Designing a minibinder against a bacterial DnaA N-terminal domain-containing protein

A phenylalanine sits midway along a helical stretch near the target's C-terminus, with a histidine to one side and a tryptophan to the other. The target is a bacterial DnaA N-terminal domain-containing protein, and the binder is a 65-residue miniprotein. All structures here are computed rather than measured, as is every verdict on whether a change raises, lowers or preserves binding.

Target sequence: MTTIDKRAPMASAPLKYREDGEVDWGNMWDSFCALALDGGPPHRGTMLEVPTIVETEDEAYQRVVAEICRGIGEVSGLSANAAEPGWVAIQCQDVAMARWLSEAIVEENVRARYQGTILCVPAGASYTVKGEIKNVITAVAKTSHYWNEHLANEIKQTVAVQAHLDAFGSRLRRWLGRGGKPKNRAPRTEH

Starting binder: SFEERMLMLLELMKEILEEAGYEVDIEKLEDGSFSLTIRNPDGSPVPEELLKMIEEDIEEFKKNN

A model of the two together, with the target as the first chain:
């Protein structure tokens, strides 16, 4: 009897440590490309949601944010910093990357959102290194490597169109909410 | 191809504008470029600010693609 494992099958790789005692996120896996190509169920069994109550001055919270940011930098090379309470902001290379990663990370059962080139992932004071911190960093590692190394350029271009239209739709809705008025005829434009 | 991506952009933009109540037509011209025409159903003028928003959006797309 063979079944597809539906649990969060995040690579069971044990944590690796540097001589100073910090987790060596950049070397956690022998191959990040193999991690990125690992199919199957989400790496976490239930959605990691954004915490509802966040005390940003809490030292435990600040340590979690710092570790997530450090790990993201090591696995992806992307800059990451604290954002709104409960979120870490990751600077992606372009809007298409931010959009695609946000959806791909959600497929790994980690909440994500994007705005412009900024991708956000959750952070909470109760997160543990082996638990939620590893879940977030692994989701970023897997998806960013897939984007960089394995996603077809044609798909990246389609995602760029979709992201562009997300932004246009948002601008239009805000403008309409402010009572814009119609005019006689649209000019003809060539493109 | 770029032409395919441009048409995809314009057709999706058309859907967004039609949901907002405008009539939109897309025409491929003889030189391979596209023409987008937007109208109010009642014939009243389309606001200049909206037309500028659309043109800026399309030009930004062209620069990045």
């Amino acid at each position: 009897m063979t079944t597809i494992d539906k649990r969060a099958p995040m690579a069971s790789a044990p944590l690796k440590y540097r001589e100073d005692g910090e987790v060596d996120w950049g070397n956690m896996w022998d191959s990040f490309c193999a991690l990125a190509l690992d199919g199957g169920p989400p790496h976490r069994g239930t959605m990691l949601e954004v915490p509802t109550i966040v005390e940003t001055e809490d030292e435990a919270y600040q340590r979690v944010v710092a570790e997530i940011c450090r790990g993201i930098g090591e696995v992806s090379g992307l800059s990451a910093n604290a954002a709104e309470p409960g979120w870490v902001a990751i600077q992606c290379q372009d809007v298409a990357m931010a959009r695609w990663l946000s959806e791909a990370i959600v497929e790994e059962n980690v909440r994500a959102r994007y705005q412009g080139t900024i991708l956000c992932v959750p952070a909470g004071a109760s997160y543990t290194v082996k638990g939620e911190i590893k879940n977030v960093i692994t989701a970023v590692a897997k998806t960013s490597h897939y984007w960089n190394e394995h996603l077809a350029n044609e798909i990246k271009q389609t995602v760029a169109v979709q992201a562009h239209l997300d932004a246009f739709g948002s601008r239009l809705r805000r403008w309409l909410g402010r009572g814009g008025k119609p005019k006689n005829r649209a000019p003809r434009t060539e493109h | 191809s770029f032409e395919e991506r441009m048409l995809m952009l314009l057709e999706l933009m058309k859907e967004i504008l039609e949901e907002a109540g405008y009539e939109v037509d897309i025409e491929k011209l003889e030189d391979g470029s596209f023409s987008l025409t937007i109208r109010n159903p009642d014939g009243s003028p389309v606001p200049e600010e909206l037309l500028k928003m659309i043109e800026e959006d399309i030009e930004e797309f062209k620069k990045n693609n």

Residues numbered up to 65 belong to the binder, and all higher numbers belong to the target. At the start, both binder helices meet the central Phe168. The first also covers Val161 and Leu165, while the second runs from Trp175 past His164. Each variant is made from the template, the best design so far, and compared with it.

Variant 1. Ile16 to Leu changes a first-helix residue that rests on Leu165 and Phe168. The binder with this replacement is predicted to outbind the template. Leu16 touches only Leu165, its neighbor Leu17 gains Leu172, and Leu9 lets go of Leu165. Moving the side-chain branch away from the backbone may help the helix settle against this hydrophobic surface. The variant becomes the template.

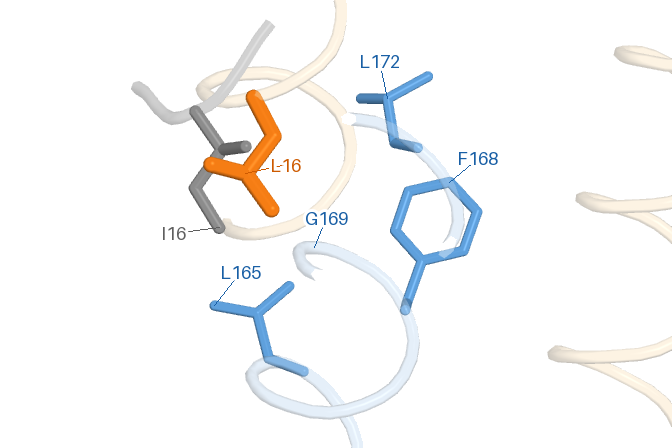
Ile16 to Leu beside Leu165, Phe168, Gly169 and Leu172, with the old side chain gray, the new one orange and target residues blue. Each close-up shows one of several predicted models, with close polar atoms joined by dashes; the description keeps to bonds found in a majority of the models.

Variant 2. Leu7 to Lys alters a first-helix position with no lasting target contact. The predicted effect on binding is neutral. Lys7 also stays clear of the target, which probably explains why its charge matters little. The template keeps Leu7.

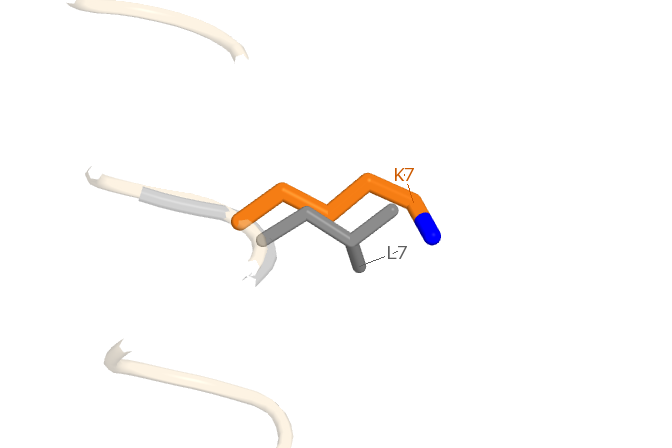
Leu7 to Lys, with no target residue near enough to be drawn.

Variant 3. Asp57 to Ile replaces a second-helix residue that hydrogen-bonds to His164 and lies against both that ring and Phe168. With this replacement, the modelled association seems to improve. Ile57 gives up the hydrogen bonding and packs against Ala167 and Phe168. Elsewhere, Leu9 regains Leu165 and Met8 leaves Thr158. Burying a polar group costs it its water, so a hydrocarbon side chain plausibly suits this spot better. Ile57 is carried forward.

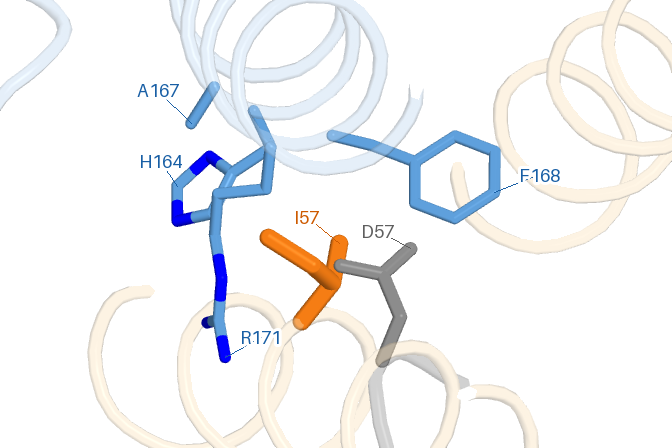
Asp57 to Ile, with the target's His164, Ala167, Phe168 and Arg171.

Variant 4. Met13 to Phe, Met53 to Ile and Ile54 to Ala change residues that all touch Phe168, with Met53 also reaching Arg171, Leu172 and Trp175. Introduced together, they are a large setback for predicted binding. No reliable pose emerges, so there are no new contacts to read. Shortening the side chains at 53 and 54 may strip away packing around Phe168, but the replacements cannot be judged separately. The template stands.

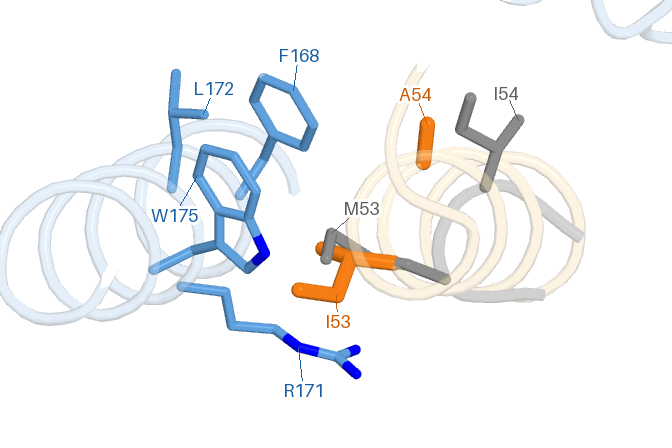
Met53 to Ile and Ile54 to Ala, with the target's Phe168, Arg171, Leu172 and Trp175.

Variant 5. Leu12 to Gly, Met13 to Phe and Phe61 to Trp come together. In the template, Leu12 touches Leu165, Met13 touches Phe168, and Phe61, late in the second helix, covers Val161 and His164. The combination is predicted to strengthen binding. Gly12 only grazes Leu165, Phe13 sits against Phe168, and Trp61 extends its coverage to Ala160. Ile57 gains His164 and Glu49 gains packing on Trp175, while Leu9 loses His164, Leu16 loses Leu165 and Met53 loses Leu172. The larger rings may fill the interface better, though no single replacement can take the credit. Phe13 is evidently compatible with a good pose, which turns suspicion in variant 4 toward positions 53 and 54. All three replacements enter the template.

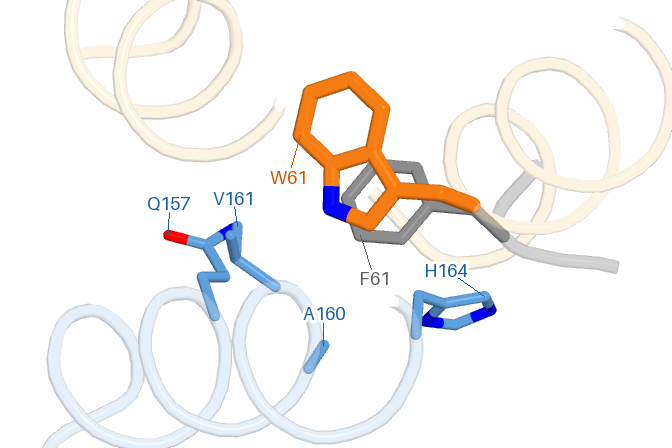
Phe61 to Trp, with the target's Gln157, Ala160, Val161 and His164.

Variant 6. Ile57 to Asn revisits a side chain that now lies against His164 and Phe168. The prediction is a worse binder. Asn57 hydrogen-bonds to His164 and still touches Phe168. Met8 gains Gln162, Leu16 gains Gly169, and Glu4 comes near the like-charged Glu154. Both Asp and Asn offer a hydrogen bond here and both trail Ile, suggesting that nonpolar packing is worth more than that bond. Ile57 stays.

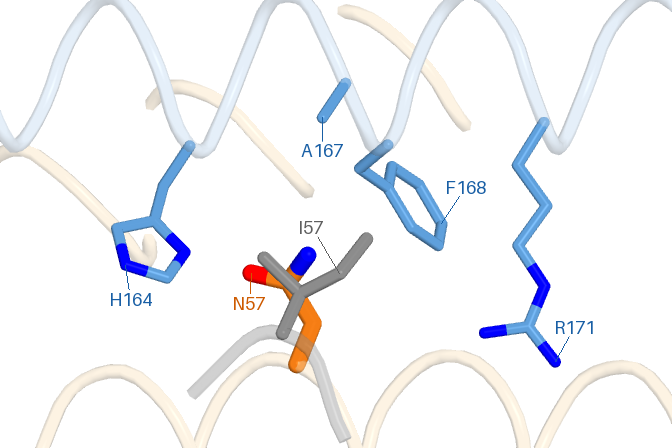
Ile57 to Asn, with the target's His164, Ala167, Phe168 and Arg171.

Variant 7. Trp61 to Tyr exchanges the ring that covers Ala160, Val161 and His164. The binder with Tyr61 is predicted to match the template. Tyrosine reaches the same residues, although the pose shifts and Leu17 loses Leu172. Either broad aromatic side chain seems able to cover this patch. The template retains Trp61.

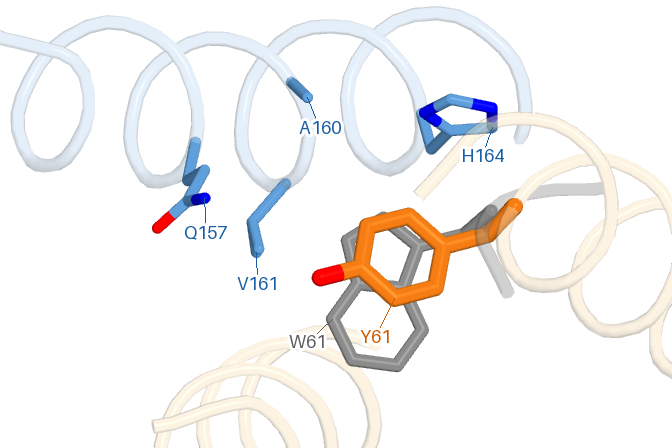
Trp61 to Tyr, with the target's Gln157, Ala160, Val161 and His164.

Variant 8. Val46 to Tyr enlarges a loop residue that has no stable contact with the target. The computed effect on binding is neutral. Tyr46 finds no lasting partner either, so its extra surface apparently goes unused. The template is unchanged.

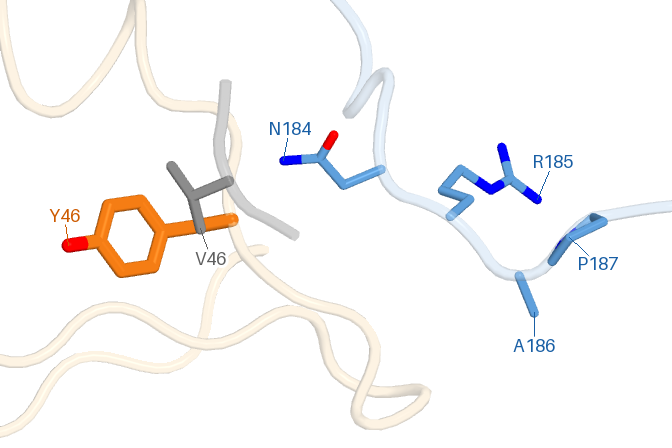
Val46 to Tyr, with the target's Asn184, Arg185, Ala186 and Pro187.

Variant 9. Leu16 to Tyr replaces a residue that touches Phe168 in the current template. The modelled association seems to hold. Tyr16 spreads over Leu165, Phe168 and Gly169, but the pose shifts and Glu60 loses His164. The gain in one place may be offset in another, so wider contact need not mean tighter predicted binding. Leu16 remains.

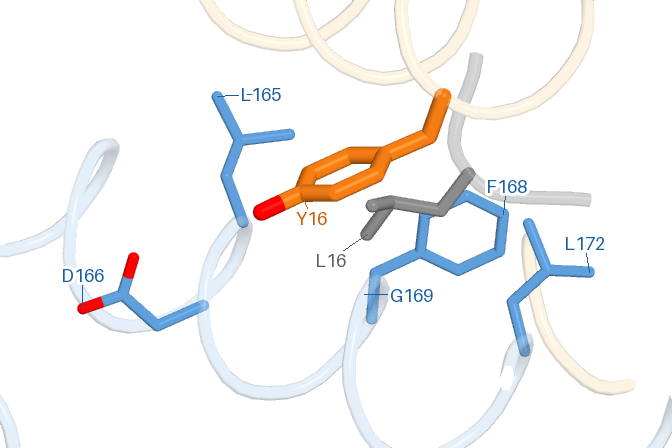
Leu16 to Tyr, with the target's Leu165, Asp166, Phe168, Gly169 and Leu172.

Variant 10. Tyr22 to Arg, Leu36 to Met and Arg39 to Met alter a loop residue resting on Pro182 and two second-strand residues with no persistent target contact. Together they are a neutral change for predicted binding. Arg22 merely brushes Trp175 and Leu176, and neither methionine engages the target. The contact between Tyr22 and Pro182 therefore appears dispensable, at least in this combination. None is carried forward.

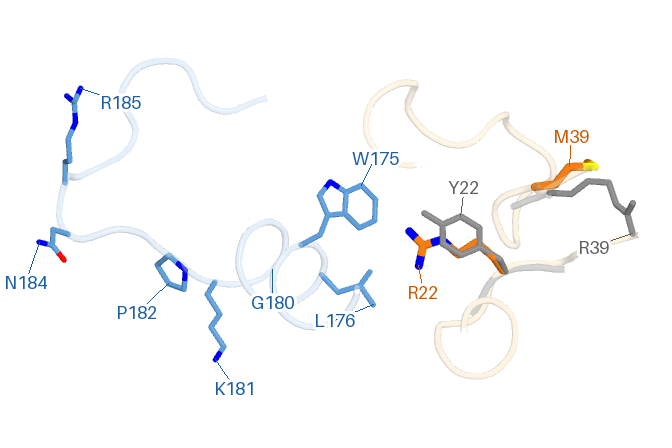
Tyr22 to Arg and Arg39 to Met, with target residues including Trp175, Leu176 and Pro182.

Variant 11. Phe34 to Leu and Thr37 to Glu, in the second strand, accompany Glu55 to Tyr in the second helix. None of the original residues holds on to the target. The replacements are expected to leave binding as it is. The new side chains also stay out of the interface, the likely reason that such different chemistry is tolerated. The template stands.

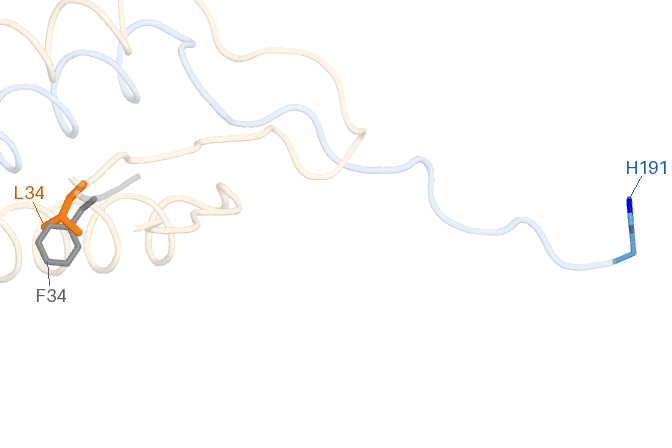
Phe34 to Leu, with the target's His191.

Variant 12. Leu9 to Tyr, Leu16 to Ile and Pro47 to Arg change residues that touch, respectively, Val161 and Leu165, Phe168, and Trp175. The prediction is a far worse binder. Tyr9 adds His164, Ile16 adds Leu165, and Arg47 adds Pro182 and Lys183, including a backbone-to-backbone hydrogen bond with the latter. However, Arg5 loses its hydrogen bond to Gln157, Leu17 loses Leu172, and Ile57 loses His164. A bulky Tyr9 or the loss of proline's rigidity could disturb the fit, and Ile16 undoes an earlier gain, but their shares are unknown. The variant is dropped.

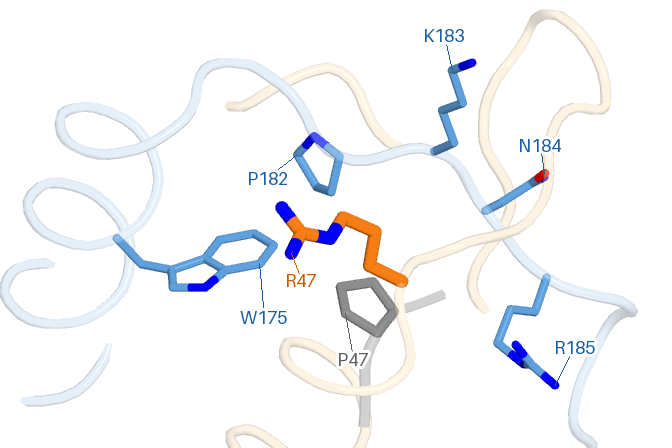
Pro47 to Arg, with the target's Trp175, Pro182, Lys183, Asn184 and Arg185.

Variant 13. Phe13 to Gln, Leu36 to Ile and Trp61 to Phe affect the ring against Phe168, a strand residue outside the interface, and the ring over Ala160, Val161 and His164. This binder is predicted to underperform the template by a wide margin. It has no trustworthy pose, so contacts cannot explain the result. A polar glutamine beside Phe168 is a plausible culprit, possibly compounded by the smaller ring at 61. The template is kept.

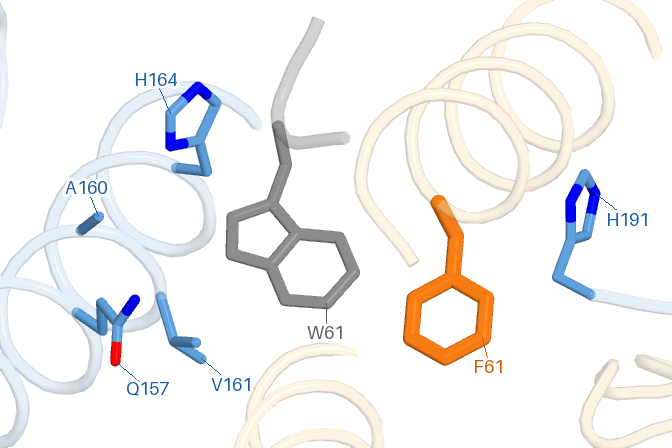
Trp61 to Phe, with the variant laid onto the template's pose, shown with the target's Gln157, Ala160, Val161, His164 and His191.

Variant 14. Phe13 to Leu and Leu36 to Thr are joined by Glu49 to Met. Phe13 touches Phe168, Leu36 has no regular partner, and Glu49, early in the second helix, both packs against Trp175 and hydrogen-bonds to it. The predicted effect on binding is unfavorable. Leu13 touches Leu165 and Phe168, and Thr36 forms hydrogen bonds with His191 and the Thr189 backbone. Met49 keeps the packing on Trp175 but not the hydrogen bond. Met53 gains Leu172 as Leu17 loses it, and Glu60 leaves His164. The new contacts at the target's tail apparently fail to offset the losses, and nothing is adopted.

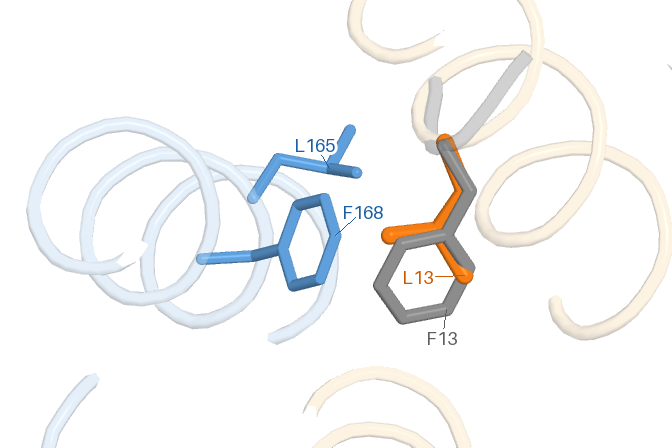
Phe13 to Leu, with the target's Leu165 and Phe168.

Variant 15. Glu49 to Leu changes only the residue that lies against Trp175 and hydrogen-bonds to it. The modelled association seems to deteriorate. Leu49 scarcely reaches the tryptophan, and the pose shifts. Glutamate can accept a hydrogen bond from the indole NH, which leucine cannot, and the same loss may contribute with Met49 in variant 14. Unlike position 57, this position seems to reward a polar partner. Glu49 stays.

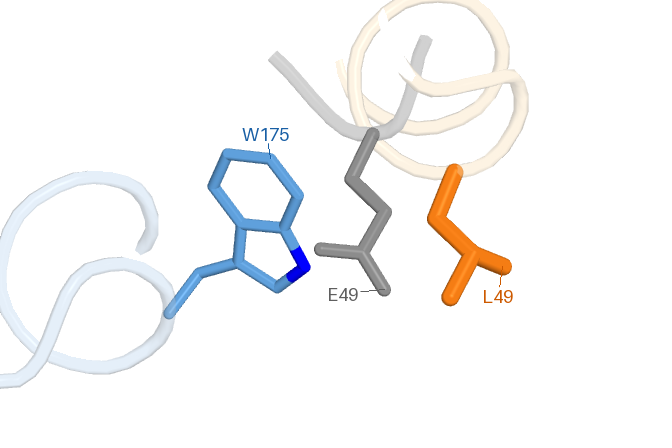
Glu49 to Leu, with the target's Trp175.

Variant 16. Arg5 to Ile, Leu50 to Ile and Trp61 to Phe span the site. Arg5 hydrogen-bonds to Gln157 and lies against it, Leu50 touches Trp175, and Trp61 covers Ala160, Val161 and His164. Introduced together, they are a setback for predicted binding. Ile5 keeps only the packing on Gln157, Ile50 adds Leu172, and Phe61 loses His164. In the shifted pose, Leu16 gains Leu165 and Asn65 gains Gln157, but Leu17 loses Leu172, Glu49 loses its hydrogen bond, and Glu4 approaches the like-charged Glu154. Losing hydrogen bonds at both ends of the site may matter, though the cause is not isolated. The template stands.

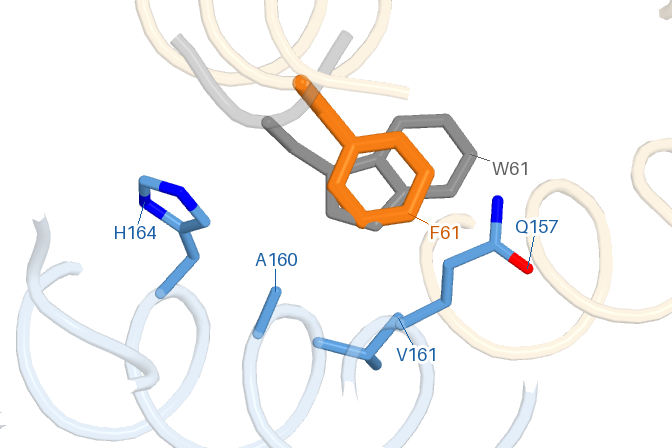
Trp61 to Phe, with the template laid onto the new pose, shown with the target's Gln157, Ala160, Val161 and His164.

Variant 17. Glu27 to Ala, in the first strand, comes with Ser44 to Ala and Val46 to Ile in a loop. Ser44 grazes Lys183, and the others have no lasting target contact. The replacements are predicted to leave binding as it is. Neither alanine engages the target, Ile46 reaches Pro187, and Leu17 loses Leu172. These peripheral changes seem to count for little overall, and none is kept.

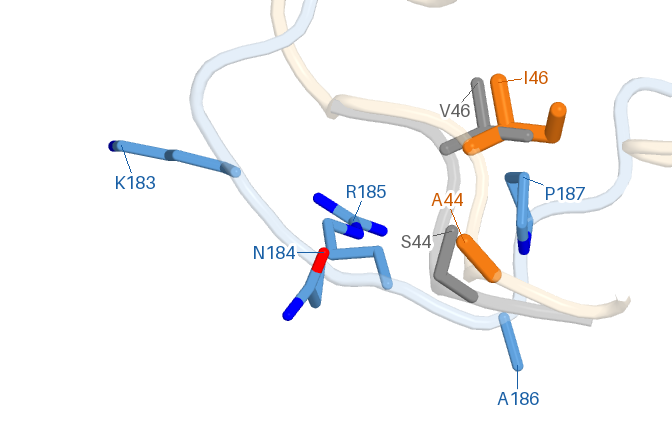
Val46 to Ile and Ser44 to Ala, with the target's Lys183, Asn184, Arg185, Ala186 and Pro187.

The best design overall is variant 5, which differs from the start by Leu12 to Gly, Met13 to Phe, Ile16 to Leu, Asp57 to Ile and Phe61 to Trp. It is predicted to bind far better than the starting binder, and its interface is modelled with confidence.

Final binder: SFEERMLMLLEGFKELLEEAGYEVDIEKLEDGSFSLTIRNPDGSPVPEELLKMIEEIIEEWKKNN

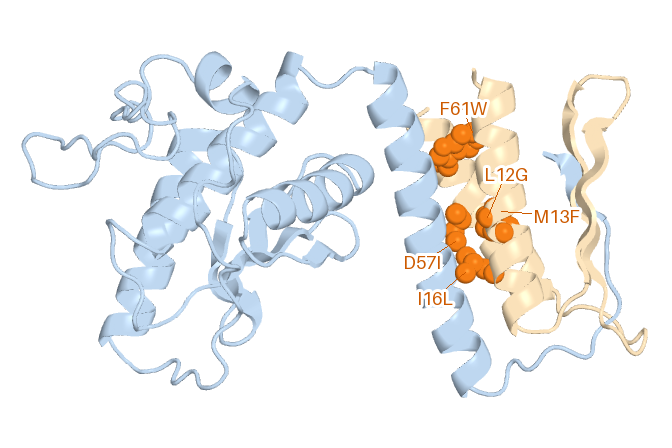
The whole final complex, with the target pale blue, the binder pale orange and the side chains that differ from the start as orange spheres.

For this target, the predictions favor a hydrophobic collar around Phe168, supplied by the binder's Phe13, Leu16, Leu17, Met53, Ile54 and Ile57. Position 57 does better with nonpolar Ile than with Asp or Asn, and position 16 prefers Leu to Ile while tolerating Tyr. A broad ring at 61, Trp or Tyr, suits Ala160, Val161 and His164, with Met8 and Leu9 also covering Val161. At the other end, Pro47 and Leu50 lie against Trp175.

The favored polar contacts sit around this core. Glu49 to Trp175 has the most direct support, while Arg5 to Gln157 is supported only by combined replacements. The final model also has a salt bridge from Glu56 to Arg171 and a hydrogen bond from Asn40 to the Lys183 backbone, both untested.

The predictions argue against Asp or Asn at 57 and a hydrophobic residue at 49. Less certainly, because other replacements came with them, they warn against shorter side chains at 53 and 54, Gln at 13, and Tyr9 combined with Arg47. Changes away from the interface, or added contacts with the target's tail, bring no predicted gain in these variants.